The target was a bacterial cell division inhibitor.

Target sequence: MKIYSLHSFQKLPISMQEAWDFLSDPRNLKTITPDYMGFEILSGGDRPMFPGQIIQYIVTPVAGIKTKWVTEITHVKEGEYFVDEQRFGPYALWHHKHFIKPVKGGVEMEDIIDYKLPFGVLGQLGHPILVKPKLKEIFDYRKHKLIELFGEYTGKELESERTLKQDVLN

Starting binder sequence: GPNGPGGIYYALKELPKIVLRTYKEYKEYGLTQEEFLRRTVKAIRKEFPEVSEDSLEAFRKVFRENFERVKEYLANQ

Predicted structure:
């Protein structure tokens, strides 16, 4: 049994609250997912995130065949991290941890995905040619889109950091 | 070609078919492991022309490392 792991890190020039508000709303997942995936939320995404939440998506491949993906949110620590797990979908296992932490001038986002492919050893053969390159493409798109939305991280003090310092001193 | 998670799912369904076809040739013609692999890679290039040479080399490594498991899996198909 082969379990693969993907780690992705990205710094963004936004506050922890901005990052949490964006990441914790499943409706925002579509904006950072490539258009060709045909991502649509069917149910469960129109309420605050909580442990045990079931969210259903439809993903329409280019050929028009709809694939359902059912996610459970298993853990939530407000403003710090959450975990989602596939309950139904294309992987034999899909477990995704989402972390944020403060850094000077913004936040660092960390994604840890543990996954297992279907079809036993033949699925494992598909990892280097099909799965790994496609996941890289999806996460590269996500990183690029987040820069479009929030700007490029530079390490410079944020406006919100300056305002907070001013309020404390005054 | 399909580009989304459904495209990955379709591709994962097509790969076993490719391997099974070349496995039948392997058995029928008494091919070596390396000739089985070469035919499989040729079929992969035809089906998935966007796959890089680095990805194909990684595929060859996984295939060689798991060849007995691949044969066992295919014999039960």
């Amino acid at each position: 049994m082969k379990i693969y792991s993907l780690h992705s890190f990205q710094k963004l020039p936004i506050s922890m609250q901005e990052a949490w508000d964006f990441l914790s709303d499943p409706r925002n997942l579509k904006t950072i997912t490539p258009d060709y995936m045909g991502f649509e939320i069917l149910s469960g995404g129109d309420r605050p995130m909580f442990p045990g939440q079931i969210i259903q998506y439809i993903v329409t491949p280019v050929a028009g065949i709809k694939t359902k993906w059912v996610t459970e949110i298993t853990h939530v620590k407000e403003g710090e991290y959450f975990v989602d797990e596939q309950r139904f979908g294309p992987y034999a296992l899909w477990h995704h941890k989402h972390f944020i932490k403060p850094v000077k001038g913004g936040v660092e986002m960390e994604d840890i995905i543990d996954y297992k492919l279907p079809f036993g050893v033949l699925g494992q053969l598909g990892h280097p040619i099909l799965v790994k390159p496609k996941l890289k493409e999806i996460f590269d798109y996500r990183k690029h889109k987040l820069i479009e939305l929030f700007g490029e991280y530079t390490g410079k003090e944020l406006e919100s950091e300056r305002t907070l310092k001013q309020d404390v001193l005054n | 070609g399909p580009n989304g998670p459904g495209g990955i799912y379709y591709a994962l369904k097509e790969l076993p078919k490719i391997v099974l076809r070349t496995y039948k040739e392997y058995k029928e013609y008494g091919l070596t492991q390396e000739e089985f692999l070469r035919r499989t890679v040729k079929a992969i290039r035809k089906e998935f022309p966007e796959v890089s040479e680095d990805s194909l080399e990684a595929f060859r490594k996984v295939f060689r490392e798991n060849f007995e498991r691949v044969k066992e899996y295919l014999a039960n198909q």

All structures and outcomes here were computed, and no affinity was measured.

The first mutant combined G1M, at the binder's N-terminus, with L74K in helix 3. G1 had no stable contact, and L74 grazed the target's L122. The pair underperformed the starting design in silico and was dropped. M1 reached the target's F139, but K74 made no lasting contact, and the binder's P5 and Y73 lost the target's M37 and F119, respectively. Those losses may have outweighed the gain.

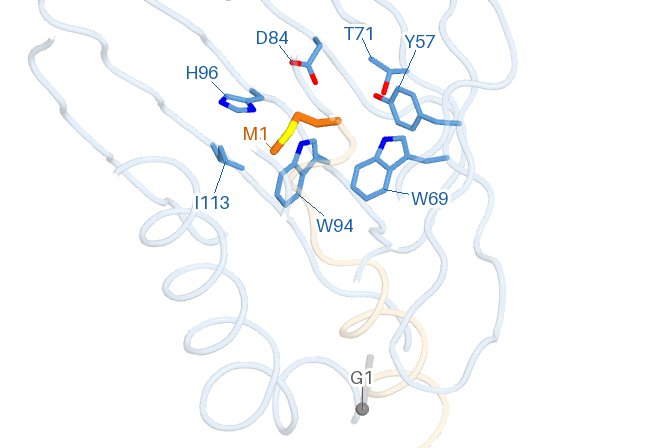
G1M near the target's W69, D84, W94 and H96, with the old binder overlaid on the new pose (old side chain gray, new orange, target residues blue). The close-ups each come from a single predicted structure, whose polar contacts are dashed; the description keeps to bonds found in a majority of the models.

F59I and R69Y both altered helix 3. F59 had rested on the target's L125 and I129, while R69 touched its V121 and hydrogen-bonded to its Q124. This mutant was predicted to bind far worse and was discarded. It could not be placed reliably on the target. A shorter, branched isoleucine may have filled the phenyl ring's space poorly, although the replacements were not tested separately.

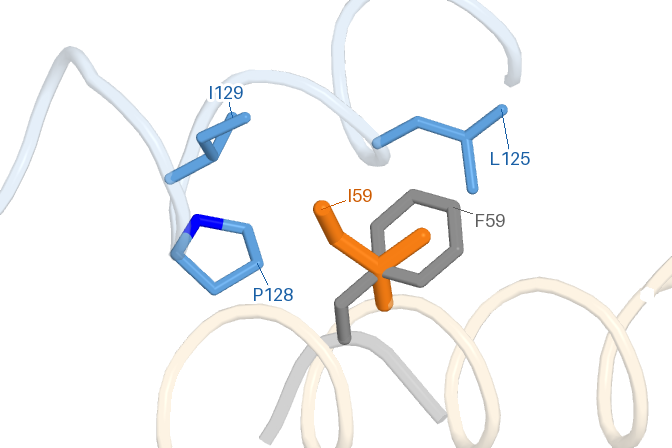
F59I beside the target's L125, P128 and I129.

G6F, F59V and V62L came together. In the N-terminal loop, G6 had brushed the target's V59, P61 and T67; in helix 3, F59 met the target's L125 and I129, and V62 its L125. The mutant came out behind in the prediction and was not kept. F6 found the target's Y36 and P61, and L62 added its P128. However, the binder's new V59 no longer reached L125, and R69 lost its hydrogen bond. Thinner packing at position 59 was a plausible cost.

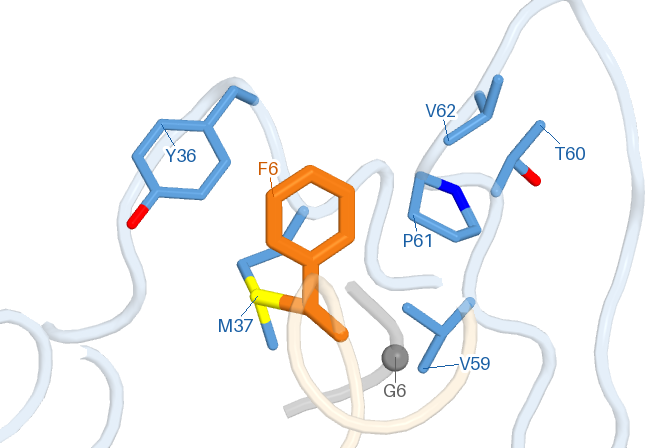
G6F near the target's Y36, M37 and P61, with the old binder overlaid on the new pose.

Another mutant carried P5E in the N-terminal loop and S55V and F59L in helix 3. P5 had lain against the target's M37 and V59. S55 hydrogen-bonded to the backbone of the target's P128 and touched its I129, while F59 covered its L125 and I129. The combination was predicted to destabilize the complex severely and was rejected. No trustworthy pose emerged. Charge on a nonpolar patch, the missing serine hydroxyl and the lost ring could each have contributed.

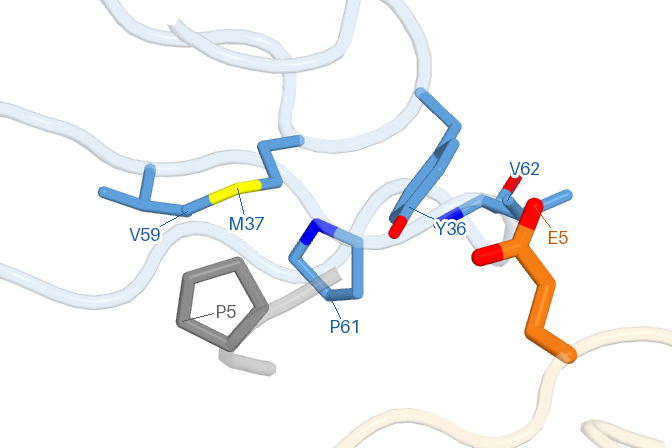
P5E near the target's M37, V59 and P61, with the mutant overlaid on the earlier design's pose.

I8F replaced a helix 1 residue that leaned on the target's K134. Predicted binding was about the same, so the starting design stayed. The larger ring added the target's Y91 and V131, while the binder's P5 lost the target's M37. The gain and loss may have cancelled.

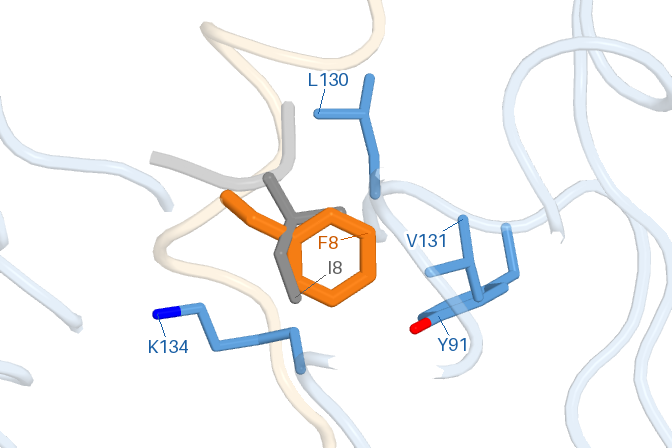
I8F among the target's Y91, L130, V131 and K134.

A58D changed a helix 3 alanine that sat against the target's P128. It outperformed the starting design in silico and became the best design so far. D58 only grazed P128, so the contacts did not explain the gain.

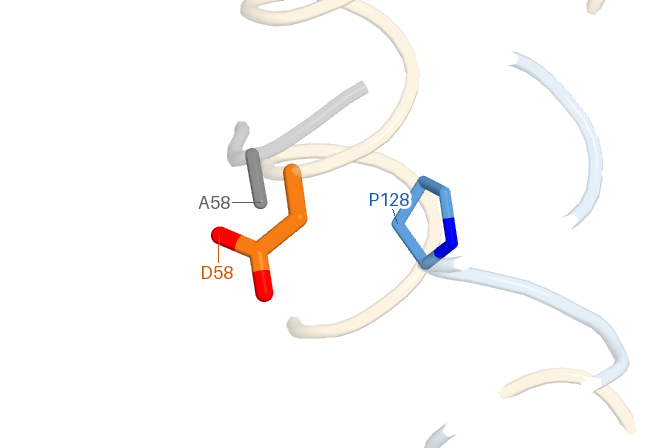
A58D next to the target's P128.

G1L, D58N and F63Y were then made together. G1 had no steady partner; in helix 3, D58 brushed the target's P128 and F63 contacted its L125. The mutant fell far behind the best design so far in the prediction and was dropped. Its pose was too uncertain to interpret. A tyrosine hydroxyl might have been awkward in nonpolar surroundings, but the other replacements could equally have been responsible.

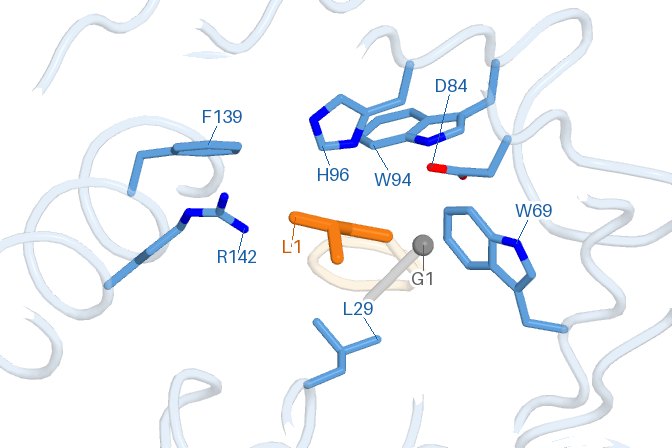
G1L near the target's L29, W69, W94 and F139.

F48R was paired with S55K. F48, in the loop after helix 2, had touched the target's L130, and S55 held the hydrogen bond to the backbone of its P128. The pair was expected to reduce affinity sharply and was not retained. R48 made no stable contact, and K55 touched the target's I129 and P133 but lacked the hydrogen bond. Long, charged side chains probably substituted poorly for a nonpolar ring and a short hydrogen-bond donor.

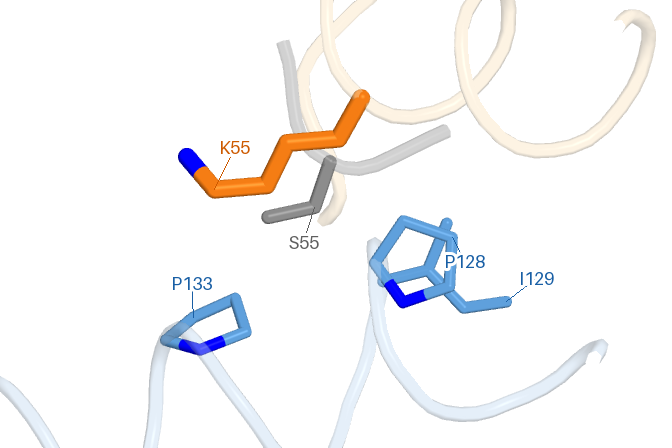
S55K beside the target's P128, I129 and P133.

L15R in helix 1 accompanied F48A. L15 had nestled among the target's L125, I129 and L130, with F48 also on L130. This mutant underperformed the best design so far by a wide margin in silico and was discarded. R15 kept only L130, A48 had no lasting contact, and the binder's S55 slipped off I129. Both replacements removed hydrophobic cover from the same target helix, the likely source of the damage.

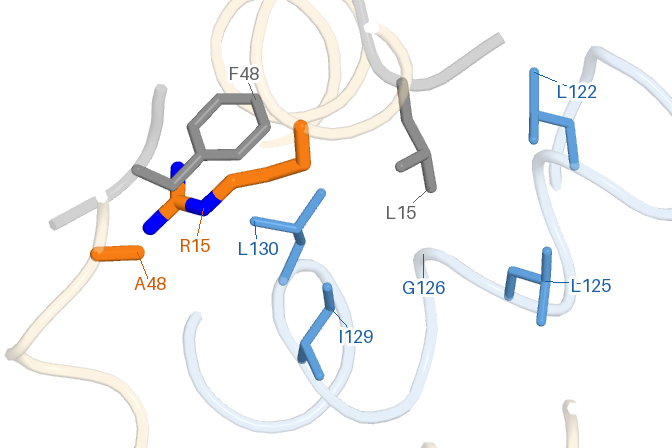
L15R and F48A near the target's L125, I129 and L130.

N3H altered an N-terminal loop residue that had no steady contact in the best design so far. The prediction was essentially unchanged, and the replacement was not adopted. H3 lay against the target's K134 and hydrogen-bonded to it, including through the backbone. Such bonds from a flexible tail may have done little more than replace bonds to water.

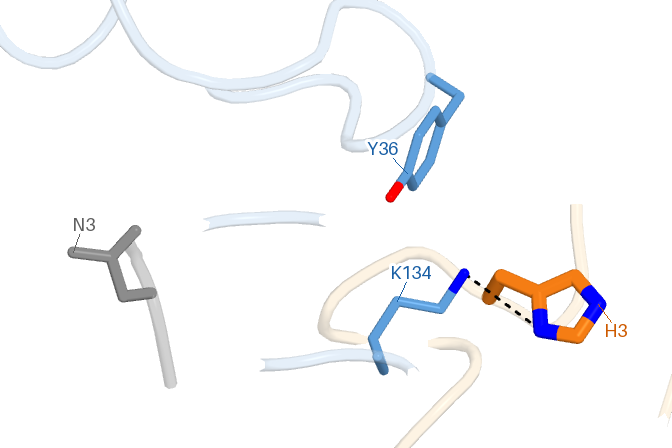
N3H near the target's Y36 and K134, with the old binder overlaid on the new pose.

R69E reversed the charge of the helix 3 residue that touched the target's V121 and hydrogen-bonded to its Q124. It performed about as well in silico as the best design so far, which stayed in place. E69 kept V121 but lost the hydrogen bond, suggesting that neither that bond nor the positive charge was essential.

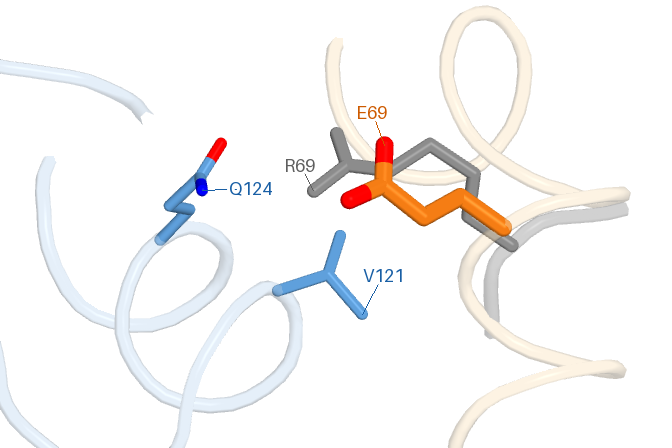
R69E beside the target's V121 and Q124.

L15A shortened the helix 1 leucine that met the target's L125, I129 and L130. It was predicted to bind much worse and was rejected. A15 merely brushed L130, and small gains elsewhere did not compensate. This single replacement showed that the prediction depended heavily on L15, probably because leucine filled a hydrophobic space that neither alanine nor arginine could suitably occupy.

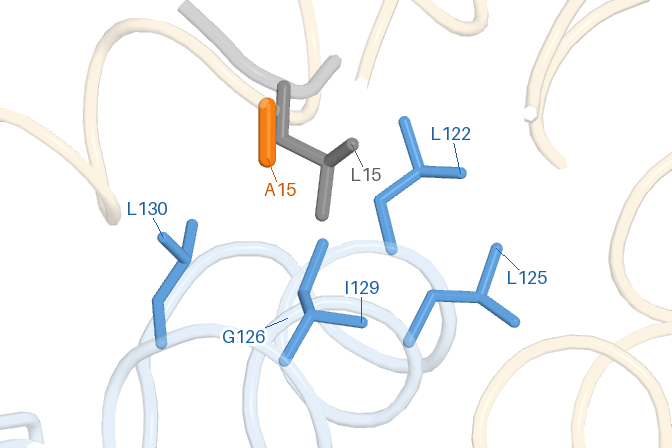
L15A facing the target's L125, I129 and L130.

P2G, P16S and E47R were introduced together. P2 in the N-terminal loop and E47 in helix 2 had no stable contacts, while P16 in helix 1 rested on the target's F119 and L122. The mutant came out far ahead in the prediction and became the best design so far. G2 and R47 had no steady partners, and S16 only skimmed F119 and L122. Elsewhere, the binder's P5 gained the target's W69, and Y9 gained its P118 and F119. Removing prolines may have let the tail and helix 1 settle better, though this mutant could not apportion the credit.

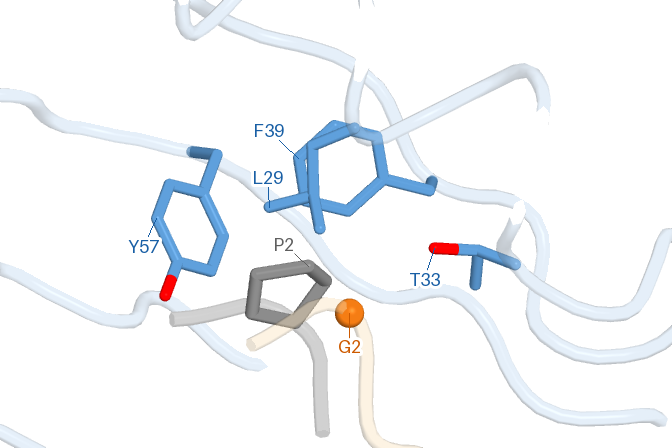
P2G near the target's L29, T33, F39 and Y57.

Y10F in helix 1 was combined with V51W in the loop before helix 3. Y10 had touched the target's I65, and V51 its I129. The pair was expected to reduce affinity greatly and was dropped. F10 kept I65, and W51 contacted the target's I129 and L130, but the binder's L15 lost both of those and I44 lost I129. The bulky indole probably crowded out better-fitting neighbors, although Y10F was not tested alone.

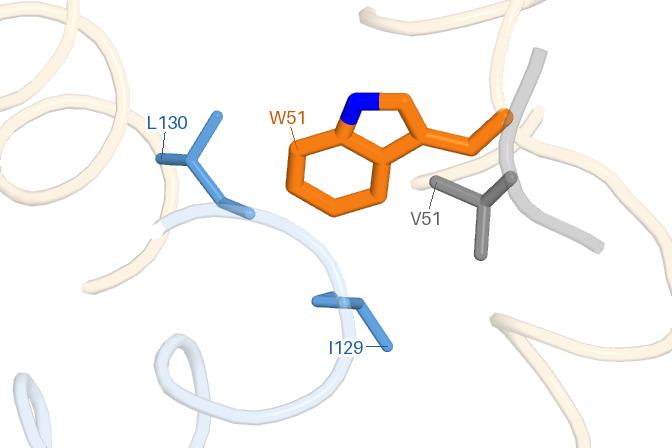
V51W against the target's I129 and L130.

Y9L and V70W affected helices 1 and 3. Y9 had contacted the target's P90, P118 and F119, and V70 its V121 and L125. The mutant underperformed the best design so far in silico and was not kept. Both new side chains retained those partners, but the tail's contacts shifted, and the binder's I8 and L12 lost the target's K134 and L117, respectively. The altered sizes may have disturbed the surrounding fit.

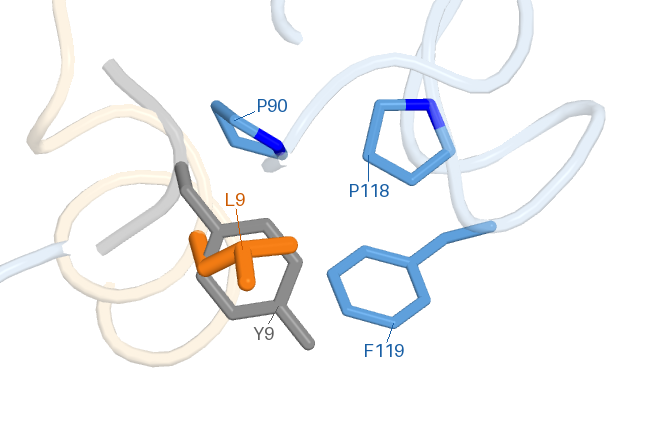
Y9L beside the target's P90, P118 and F119.

G4H and P5L in the N-terminal loop came with F63V in helix 3. G4 had grazed the target's M37 and I138, P5 touched its M37 and W69, and F63 its L125. The set was predicted to destabilize the complex and was discarded. H4 met the target's T33, M37 and I138, L5 met its W69, Y91, W94 and L135, and V63 kept L125. However, the binder's L12 lost the target's L117 and L130, and L15 lost L125. The tail's gains seemed to come at the expense of helix 1.

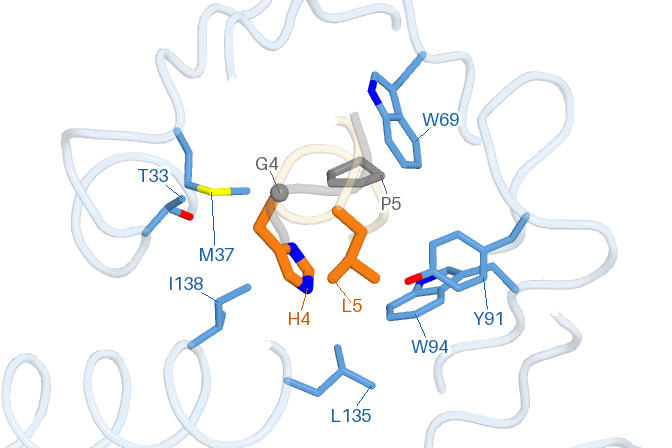
G4H and P5L among the target's T33, M37, W69, Y91, W94 and L135.

N3H returned, now alongside P5Y. N3 had been brushing the target's I138, and P5 lay on its M37 and W69. The pair was expected to enhance affinity and became the best design so far. H3 touched and hydrogen-bonded to the target's H96, while Y5 lay against its K134 and formed a backbone hydrogen bond to its Y91. These contacts may have anchored the tail. N3H alone had been neutral, but in an earlier design, so the gain could not be assigned to P5Y alone.

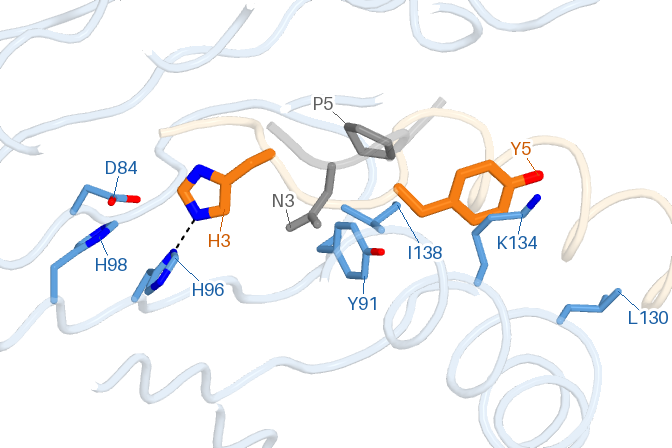
N3H and P5Y near the target's Y91, H96 and K134.

S16P restored proline in helix 1, where serine had lightly touched the target's F119 and L122. The mutant was predicted to bind worse, so S16 stayed. P16 made firmer contact with L122, but the binder's Y5 traded the target's Y91 and K134 for its V59 and T67, and Y9 lost its P90. Proline cannot donate a helical backbone hydrogen bond and may have distorted helix 1. This suggested that P16S had contributed to the earlier gain.

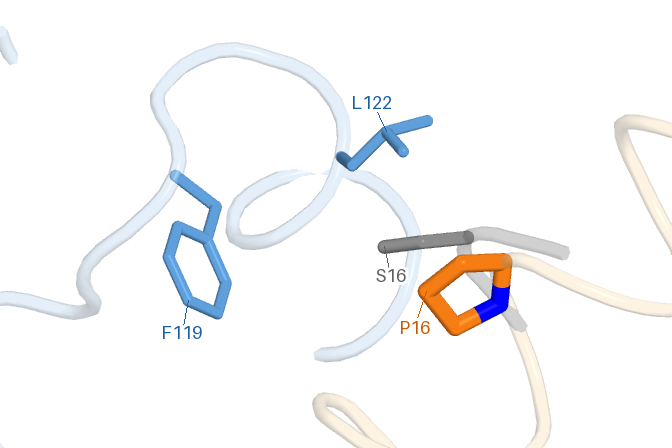
S16P beside the target's F119 and L122.

The best design overall carried P2G, N3H, P5Y, P16S, E47R and A58D. It far outperformed the starting design in silico, with a confidently modelled interface.

Final binder sequence: GGHGYGGIYYALKELSKIVLRTYKEYKEYGLTQEEFLRRTVKAIRKRFPEVSEDSLEDFRKVFRENFERVKEYLANQ

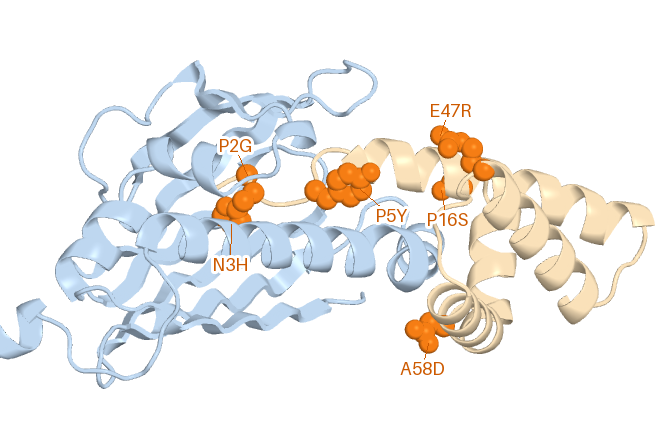
The whole final complex, with the target pale blue, the binder pale orange and side chains that differ from the start as orange spheres.

Overall, the predictions favored close hydrophobic packing around the target's V121, L122, L125, I129 and L130 and the neighboring L117–F119 loop. Leucine at binder position 15 had the clearest support, and L12 spanned both regions. Mutants that replaced F48, F59, F63, Y9 or S55 all came out behind, though always with other replacements present. That argued for retaining those aromatic rings, along with a small donor at position 55 for the backbone of the target's P128.

The predictions also favored serine over proline at binder position 16, aspartate over alanine at 58, and H3 with Y5 in the tail, by the target's H96, Y91 and K134. Position 8 tolerated a larger ring and position 69 either charge. They disfavored shrinking or charging the hydrophobic cluster, probably also bulk at position 51, and gaining tail contacts while loosening the grip of helix 1.